# Side-chain changes in a minibinder against single-stranded DNA-binding protein

The target was single-stranded DNA-binding protein.

Target sequence: MASLNRVELIGNLGRDPEIRYTPGGTAVASFSLATSEKVKNKSGEWETRTEWHNIVLYARLAEVAGEYLSKGKSVYLDGKLKTRKWQDRDGKDRYTTEIIGDKLLMLGSKNGSIPDGSDDQPSNSQAHEDIPHDDTDPF

Starting minibinder sequence: MSYLEMLRGLEEVLWGITKEIDLIAEEYGDPEIRRRAKRMIGRLYMFQYDAVEALAAEESGEGEALRRVRRLLNAMYREFLREVREYLRRR

Backbone model:
């Protein structure tokens, strides 16, 4: 059976990640992510339209988000849509669509970050062209 | 290869390595291996800033920056494996 459920986003966090834990101890991170596009309005003028996405991350990725991400940070996110049903306090069915993040890249610079655990290494991005090529690289 | 295609390639390699490191730490259940896994994963995440910068700077479209980044990421993964093997040999 062929099926595909995939979402890719590049955008900015609307707030600091909110971190919580499941009863089993798994980290869960939640935040909003803004993506924007320029569209032409009714007056013929270009304007920016922003779409807000509800992001949920689990486990290691949630821990990364809590440690390294904050409001305004730019990310590339890969995940899937998931709609959950819940009832409001009046008993009425409500539906929330979230994006469950599978992979995330931090974009931009290290602004405002405190270097953690990287001080004992040379810059990993040095243009050191003599890094041995290994044809058996597993990745 | 476009910038977006290179980002997808980077994402795939980085998360493949991260998942494998977590799996290794989980399989052993050893606190020292868990600590080493957490340390290497943190280094991988800090490295991604440099990796993204290198991808953004490539103008050729041949994907050379991604290939170089991939080699560096694999080297970091092999460093983790060596550290785990050395630790297991000594205990």

All structures and changes in binding described here were predicted by a computational model, and none was observed experimentally.

## 1. E11L

E11L, in helix 1 of the binder, was predicted to strengthen binding greatly. The glutamate had formed a salt bridge with target R6 and a hydrogen bond with target Y76, but it also lay close to the like charge of target D78. Leucine gave up both polar bonds and rested against target Y76, K103, L104 and L105. Removing an acid from this partly nonpolar site, beside another acid, probably outweighed the lost bonds. The mutation was carried forward.

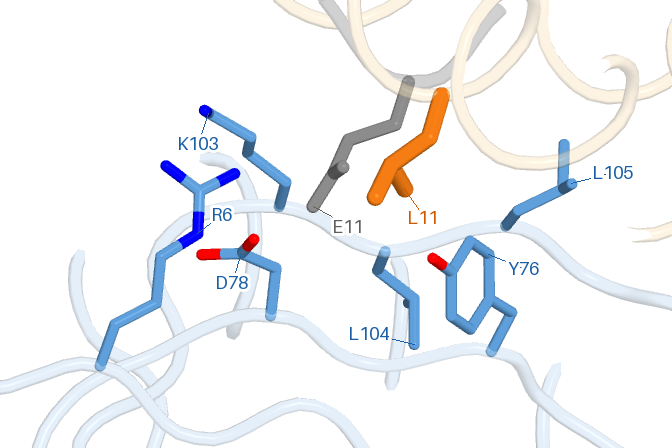
E11L, with the old side chain in gray, the new one in orange, and target R6, Y76, D78 and K103 to L105 in blue. Each close-up shows one of several predicted models, with close polar atoms joined by dashes; a bond that most other predictions lack is treated as absent in the text.

## 2. Y45L

Predicted affinity increased again with Y45L in helix 2, and this mutation was also kept. Tyrosine had contacted target V64 and M106, whereas leucine retained only V64. Meanwhile, binder W15 gained contacts with target R60 and L61, suggesting that the smaller side chain let the tryptophan settle more closely against the target helix.

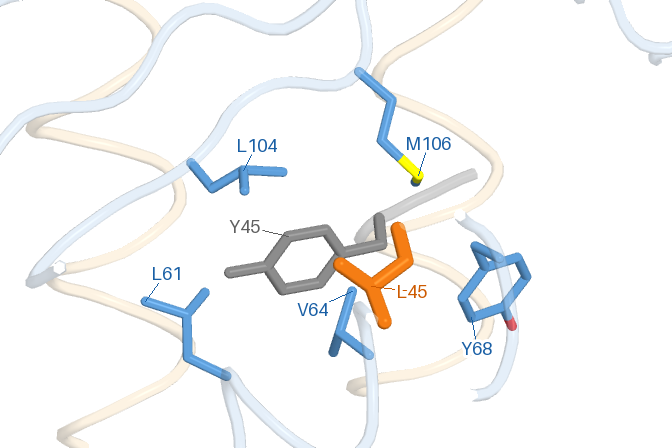
Y45L among target L61, V64, Y68, L104 and M106.

## 3. E12D

E12D in helix 1 ranked about level with the best design so far and was not retained. Both acids formed a salt bridge with target K103 while lying near target D78, so shortening the side chain apparently preserved the balance of attraction and repulsion.

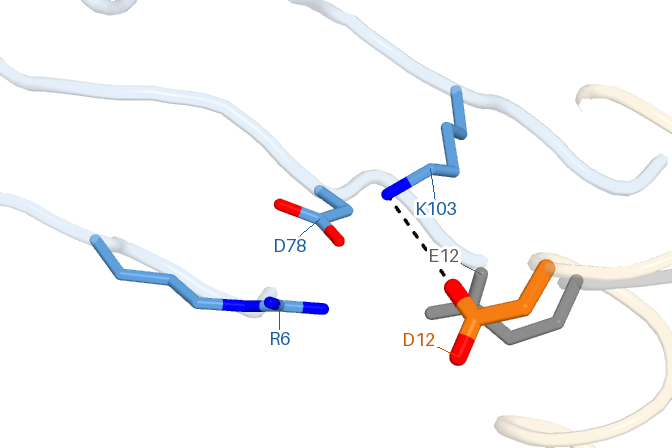
E12D beside target R6, D78 and K103.

## 4. D22N

D22N in helix 1 was predicted to be severely damaging and was rejected. Aspartate had formed a salt bridge with target R60, but asparagine made no lasting contact, and binder W15 and I41 also lost their packing against that arginine. Because the two side chains are similar in size, the negative charge was probably what held R60 in place for the other binder residues.

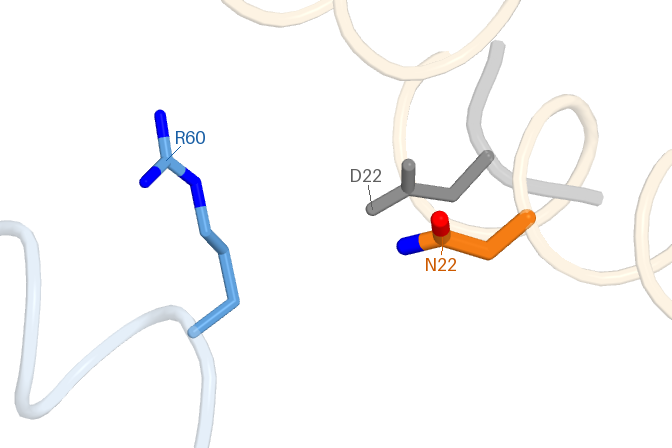
D22N and target R60.

## 5. Y49F

Y49F in helix 2 left predicted affinity essentially unchanged and was not adopted. Phenylalanine kept the contact with target M106 and added target S109 and K110, while binder Q48 lost its packing against target L105. The tyrosine hydroxyl appeared dispensable.

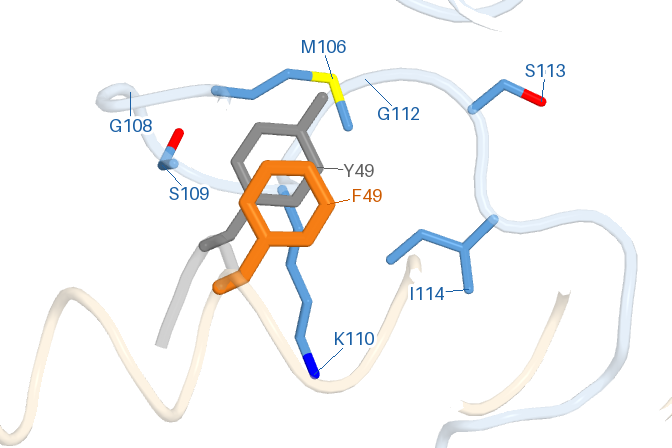
Y49F with target M106, G108 to K110 and G112 to I114.

## 6. V52W

V52W in helix 2 was predicted to weaken binding, so valine stayed. The much larger tryptophan still contacted only target L107. Elsewhere, binder L4 parted from target Y76, and binder K19 lost its hydrogen bond to the backbone of target D102. Accommodating the rigid ring may have disturbed the seating of helix 1.

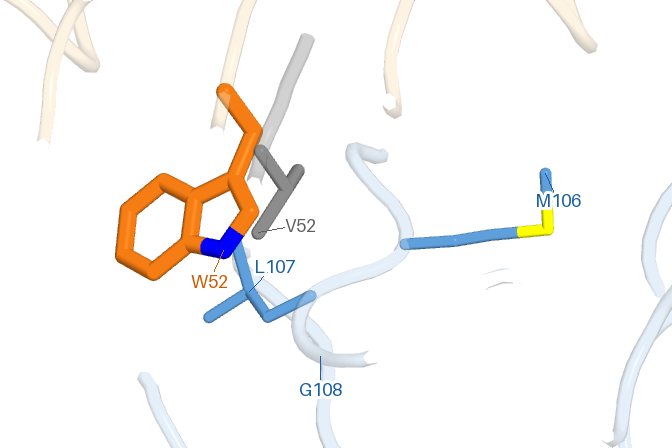
V52W next to target M106, L107 and G108.

## 7. G16D

G16D in helix 1 was predicted to be tolerated, without an advantage, and was set aside. Glycine had only grazed target F139, whereas aspartate lay against it. A carboxylate is a poor partner for a phenyl ring, which may explain why the added contact brought no benefit.

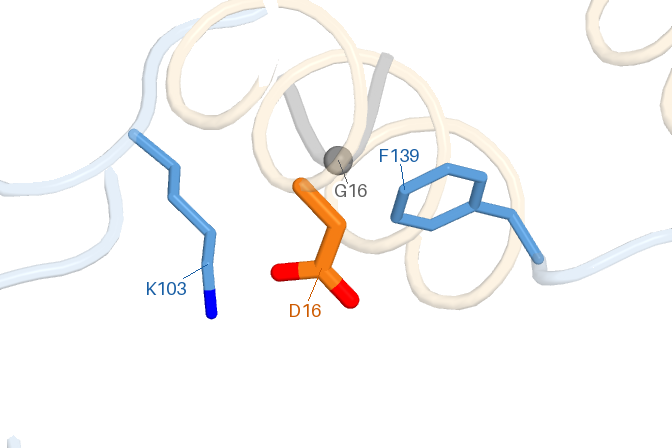
G16D with target K103 and F139.

## 8. L4I

L4I, near the start of helix 1, made no appreciable difference to the ranking and was not kept. Leucine had rested on target Y76, while its β-branched isomer only brushed target I10 and Y76. Close packing here seemed to contribute little.

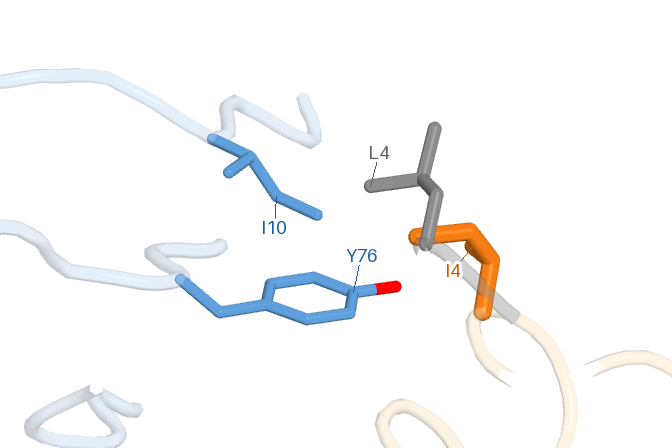
L4I near target I10 and Y76.

## 9. I17E

Predicted affinity decreased with I17E in helix 1, and the mutation was discarded. Isoleucine had packed against F139, the target's terminal residue, but glutamate found no stable partner. The binder shifted, its V13 and E20 also lost F139, and its K19 lost the hydrogen bond to target D102. A charged group was probably ill suited to the nonpolar surface that received the aromatic ring.

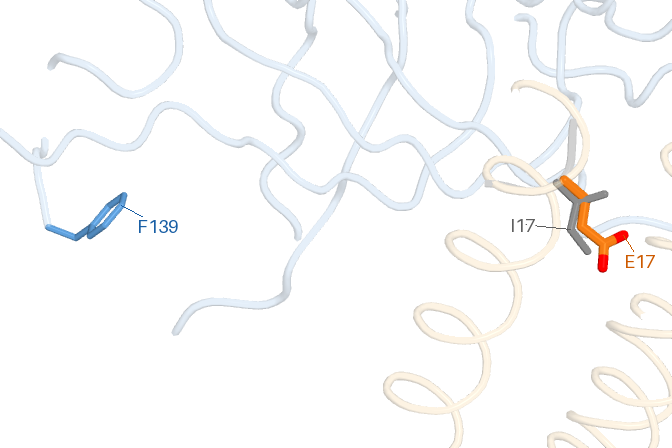
I17E and target F139.

## 10. L11A

L11A ranked better than the best design so far and was carried forward with Y45L. Alanine maintained contact with target Y76, K103 and L105 but no longer reached target D78 or L104. Binder E12 lost both its salt bridge with K103 and its unfavorable proximity to D78, and binder R8 lost a hydrogen bond to Y76. These losses did not readily explain the gain, although a small nonpolar residue may have let helix 1 fit more easily against the target's strands.

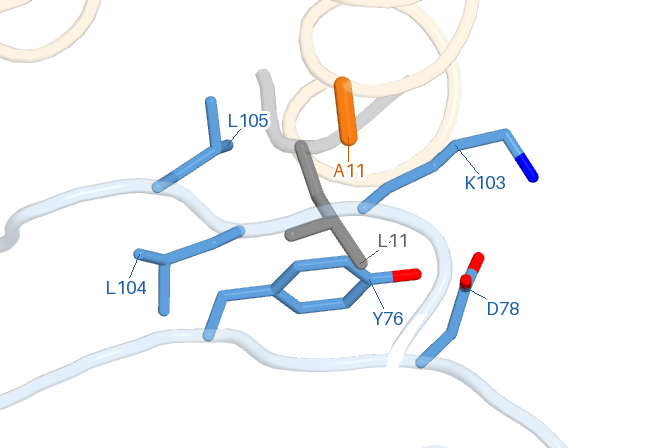
L11A among target Y76, D78, K103, L104 and L105.

## 11. M76Y

M76Y in helix 3 was predicted to be neutral and was not retained. Neither side chain engaged the target consistently. A salt bridge appeared between binder K38 and target E67, and binder L45 reached target M106, but the ranking did not reflect these additions.

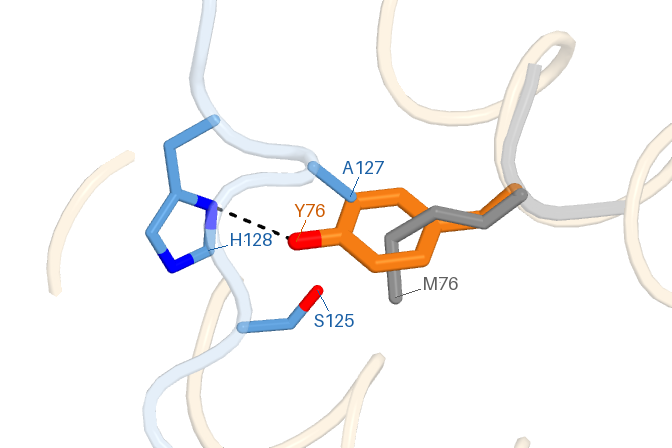
M76Y with target S125, A127 and H128.

## 12. M46Q

With M46Q in helix 2, predicted binding stayed much the same, and methionine remained. The polar glutamine exchanged contacts with target Y68 and Q121 for one with target I114, while binder D50 lost its salt bridge to target K110. None of the lost interactions appeared essential.

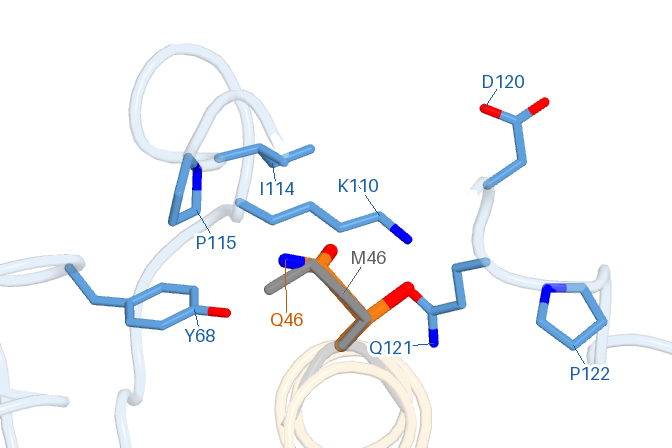
M46Q amid target residues including Y68, K110, I114 and Q121.

## 13. E20R

The charge reversal E20R in helix 1 was predicted to be tolerated but was not adopted. Glutamate had lain against target F139, and arginine lay against the adjacent P138 instead. Neither formed a salt bridge with the target, consistent with a position where the sign of the charge mattered little.

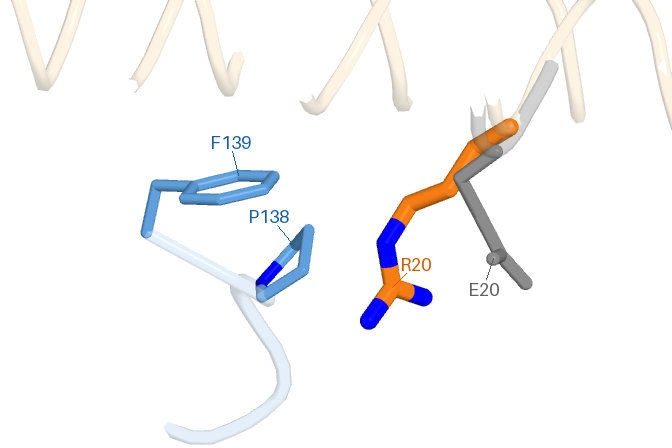
E20R beside target P138 and F139.

## 14. R43Q

R43Q in helix 2 ranked on a par with the best design so far, which was left in place. Arginine had made only glancing contact with target P122, and glutamine had no persistent partner, so the positive charge probably did little at the interface.

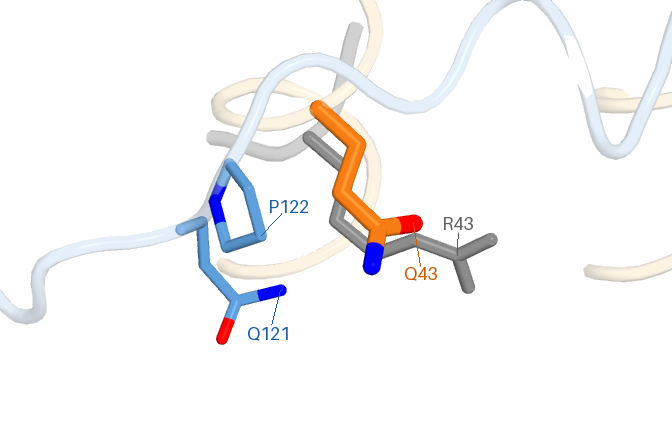
R43Q near target Q121 and P122.

## 15. N74I

N74I in helix 3 had no clear effect on predicted affinity and was not kept. Asparagine had contacted target D137 and F139 and hydrogen-bonded to the F139 backbone. Isoleucine did neither, the binder moved, and its I17, E20 and R70 all lost F139. The contacts did not explain why so much could be lost without penalty, and the result cautioned against treating the target's tail as an essential anchor.

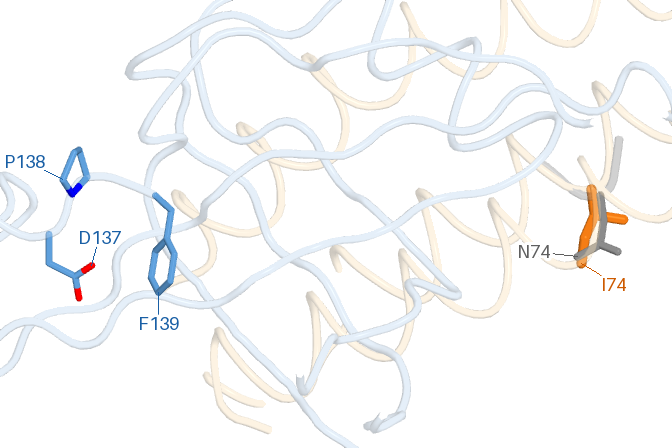
N74I with target D137, P138 and F139.

## 16. V52M

V52M was predicted neither to strengthen nor to weaken binding, and valine was again retained. Methionine preserved the contact with target L107, although the salt bridge between binder D50 and target K110 disappeared. Its flexible chain may have adapted to a site where the bulkier tryptophan had been unfavorable.

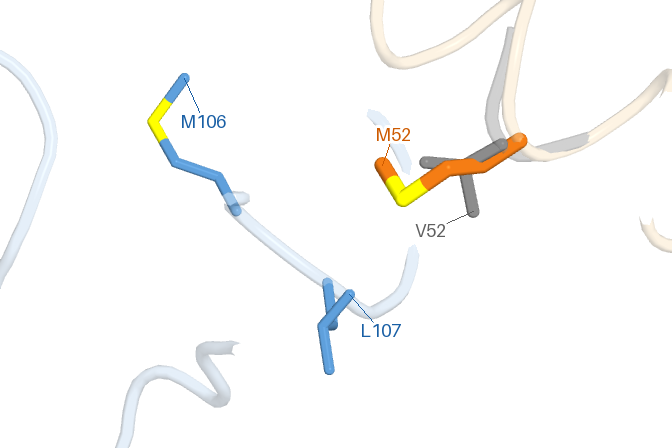
V52M beside target M106 and L107, with the old binder superimposed on the new pose.

## 17. L14I

L14I in helix 1 left the ranking about where it was and was not carried forward. Both isomers only skimmed target L105, so moving the branch point presumably altered little that the target encountered.

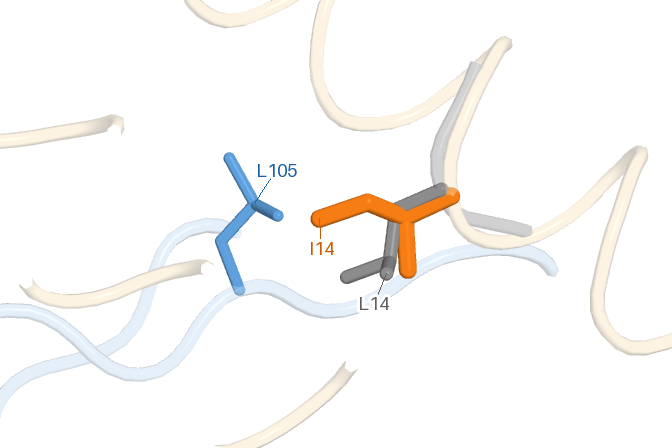
L14I and target L105.

## 18. R71G

Predicted affinity held steady with R71G in helix 3, which was not adopted. Arginine and glycine alike made marginal contact with target I131, P132 and D137. Binder L72 gained packing against I131 while binder R78 lost packing against target D134. The long side chain at position 71 seemed unnecessary for the interface.

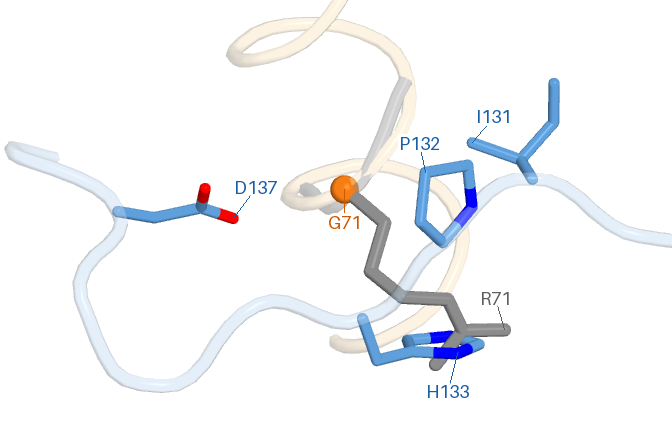
R71G near target I131, P132, H133 and D137.

## 19. L14Y

L14Y ranked about the same as the best design so far and was not kept. Tyrosine lacked even leucine's light contact with target L105. Binder L45 switched from target V64 to M106, and binder Q48 lost its packing against M106, suggesting that the larger ring merely redistributed contacts.

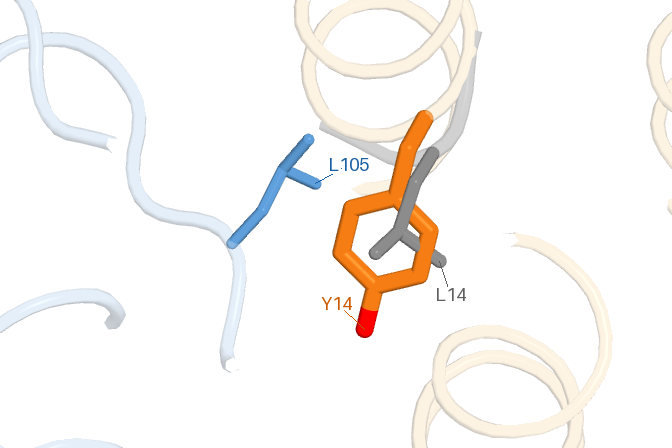
L14Y and target L105.

## The final design and the target's preferences

The best design overall carried E11A+Y45L relative to the start. It ranked far better than the starting design, and its interface was predicted with confidence.

Final minibinder sequence: MSYLEMLRGLAEVLWGITKEIDLIAEEYGDPEIRRRAKRMIGRLLMFQYDAVEALAAEESGEGEALRRVRRLLNAMYREFLREVREYLRRR

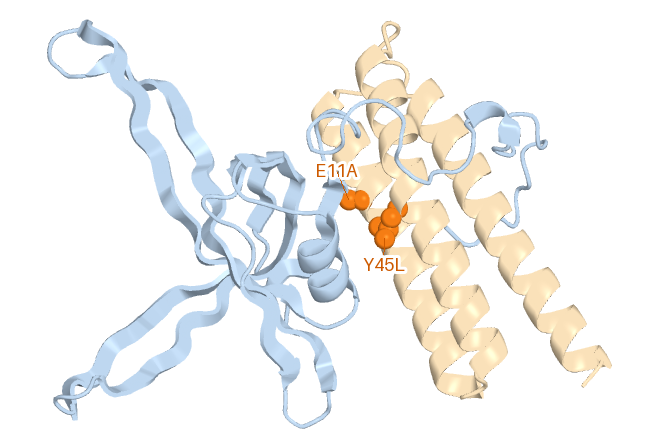
The final complex, with the target in pale blue, the binder in pale orange and the side chains of E11A+Y45L as orange spheres.

The predictions favored a largely nonpolar binder face against target Y76 and K103 to L107. At binder position 11, leucine ranked far above glutamate and alanine higher still, pointing to a small, uncharged side chain. Leucine was preferred to tyrosine at position 45, opposite target V64 and Y68, and either valine or methionine suited position 52. Binder W15 and Q48 added packing and hydrogen bonds to the backbone of target L104 and M106, respectively, although neither was varied.

The clearest polar preference was for a negative charge at binder position 22, paired with target R60. Near the target's tail, the predictions favored nonpolar isoleucine over glutamate at binder position 17 but were indifferent to the substitutions tried at 16, 20, 71 and 74. The changes to avoid, on this computed evidence, were neutralizing binder D22, placing glutamate at position 11 or 17, and introducing a bulky aromatic ring at position 45 or 52.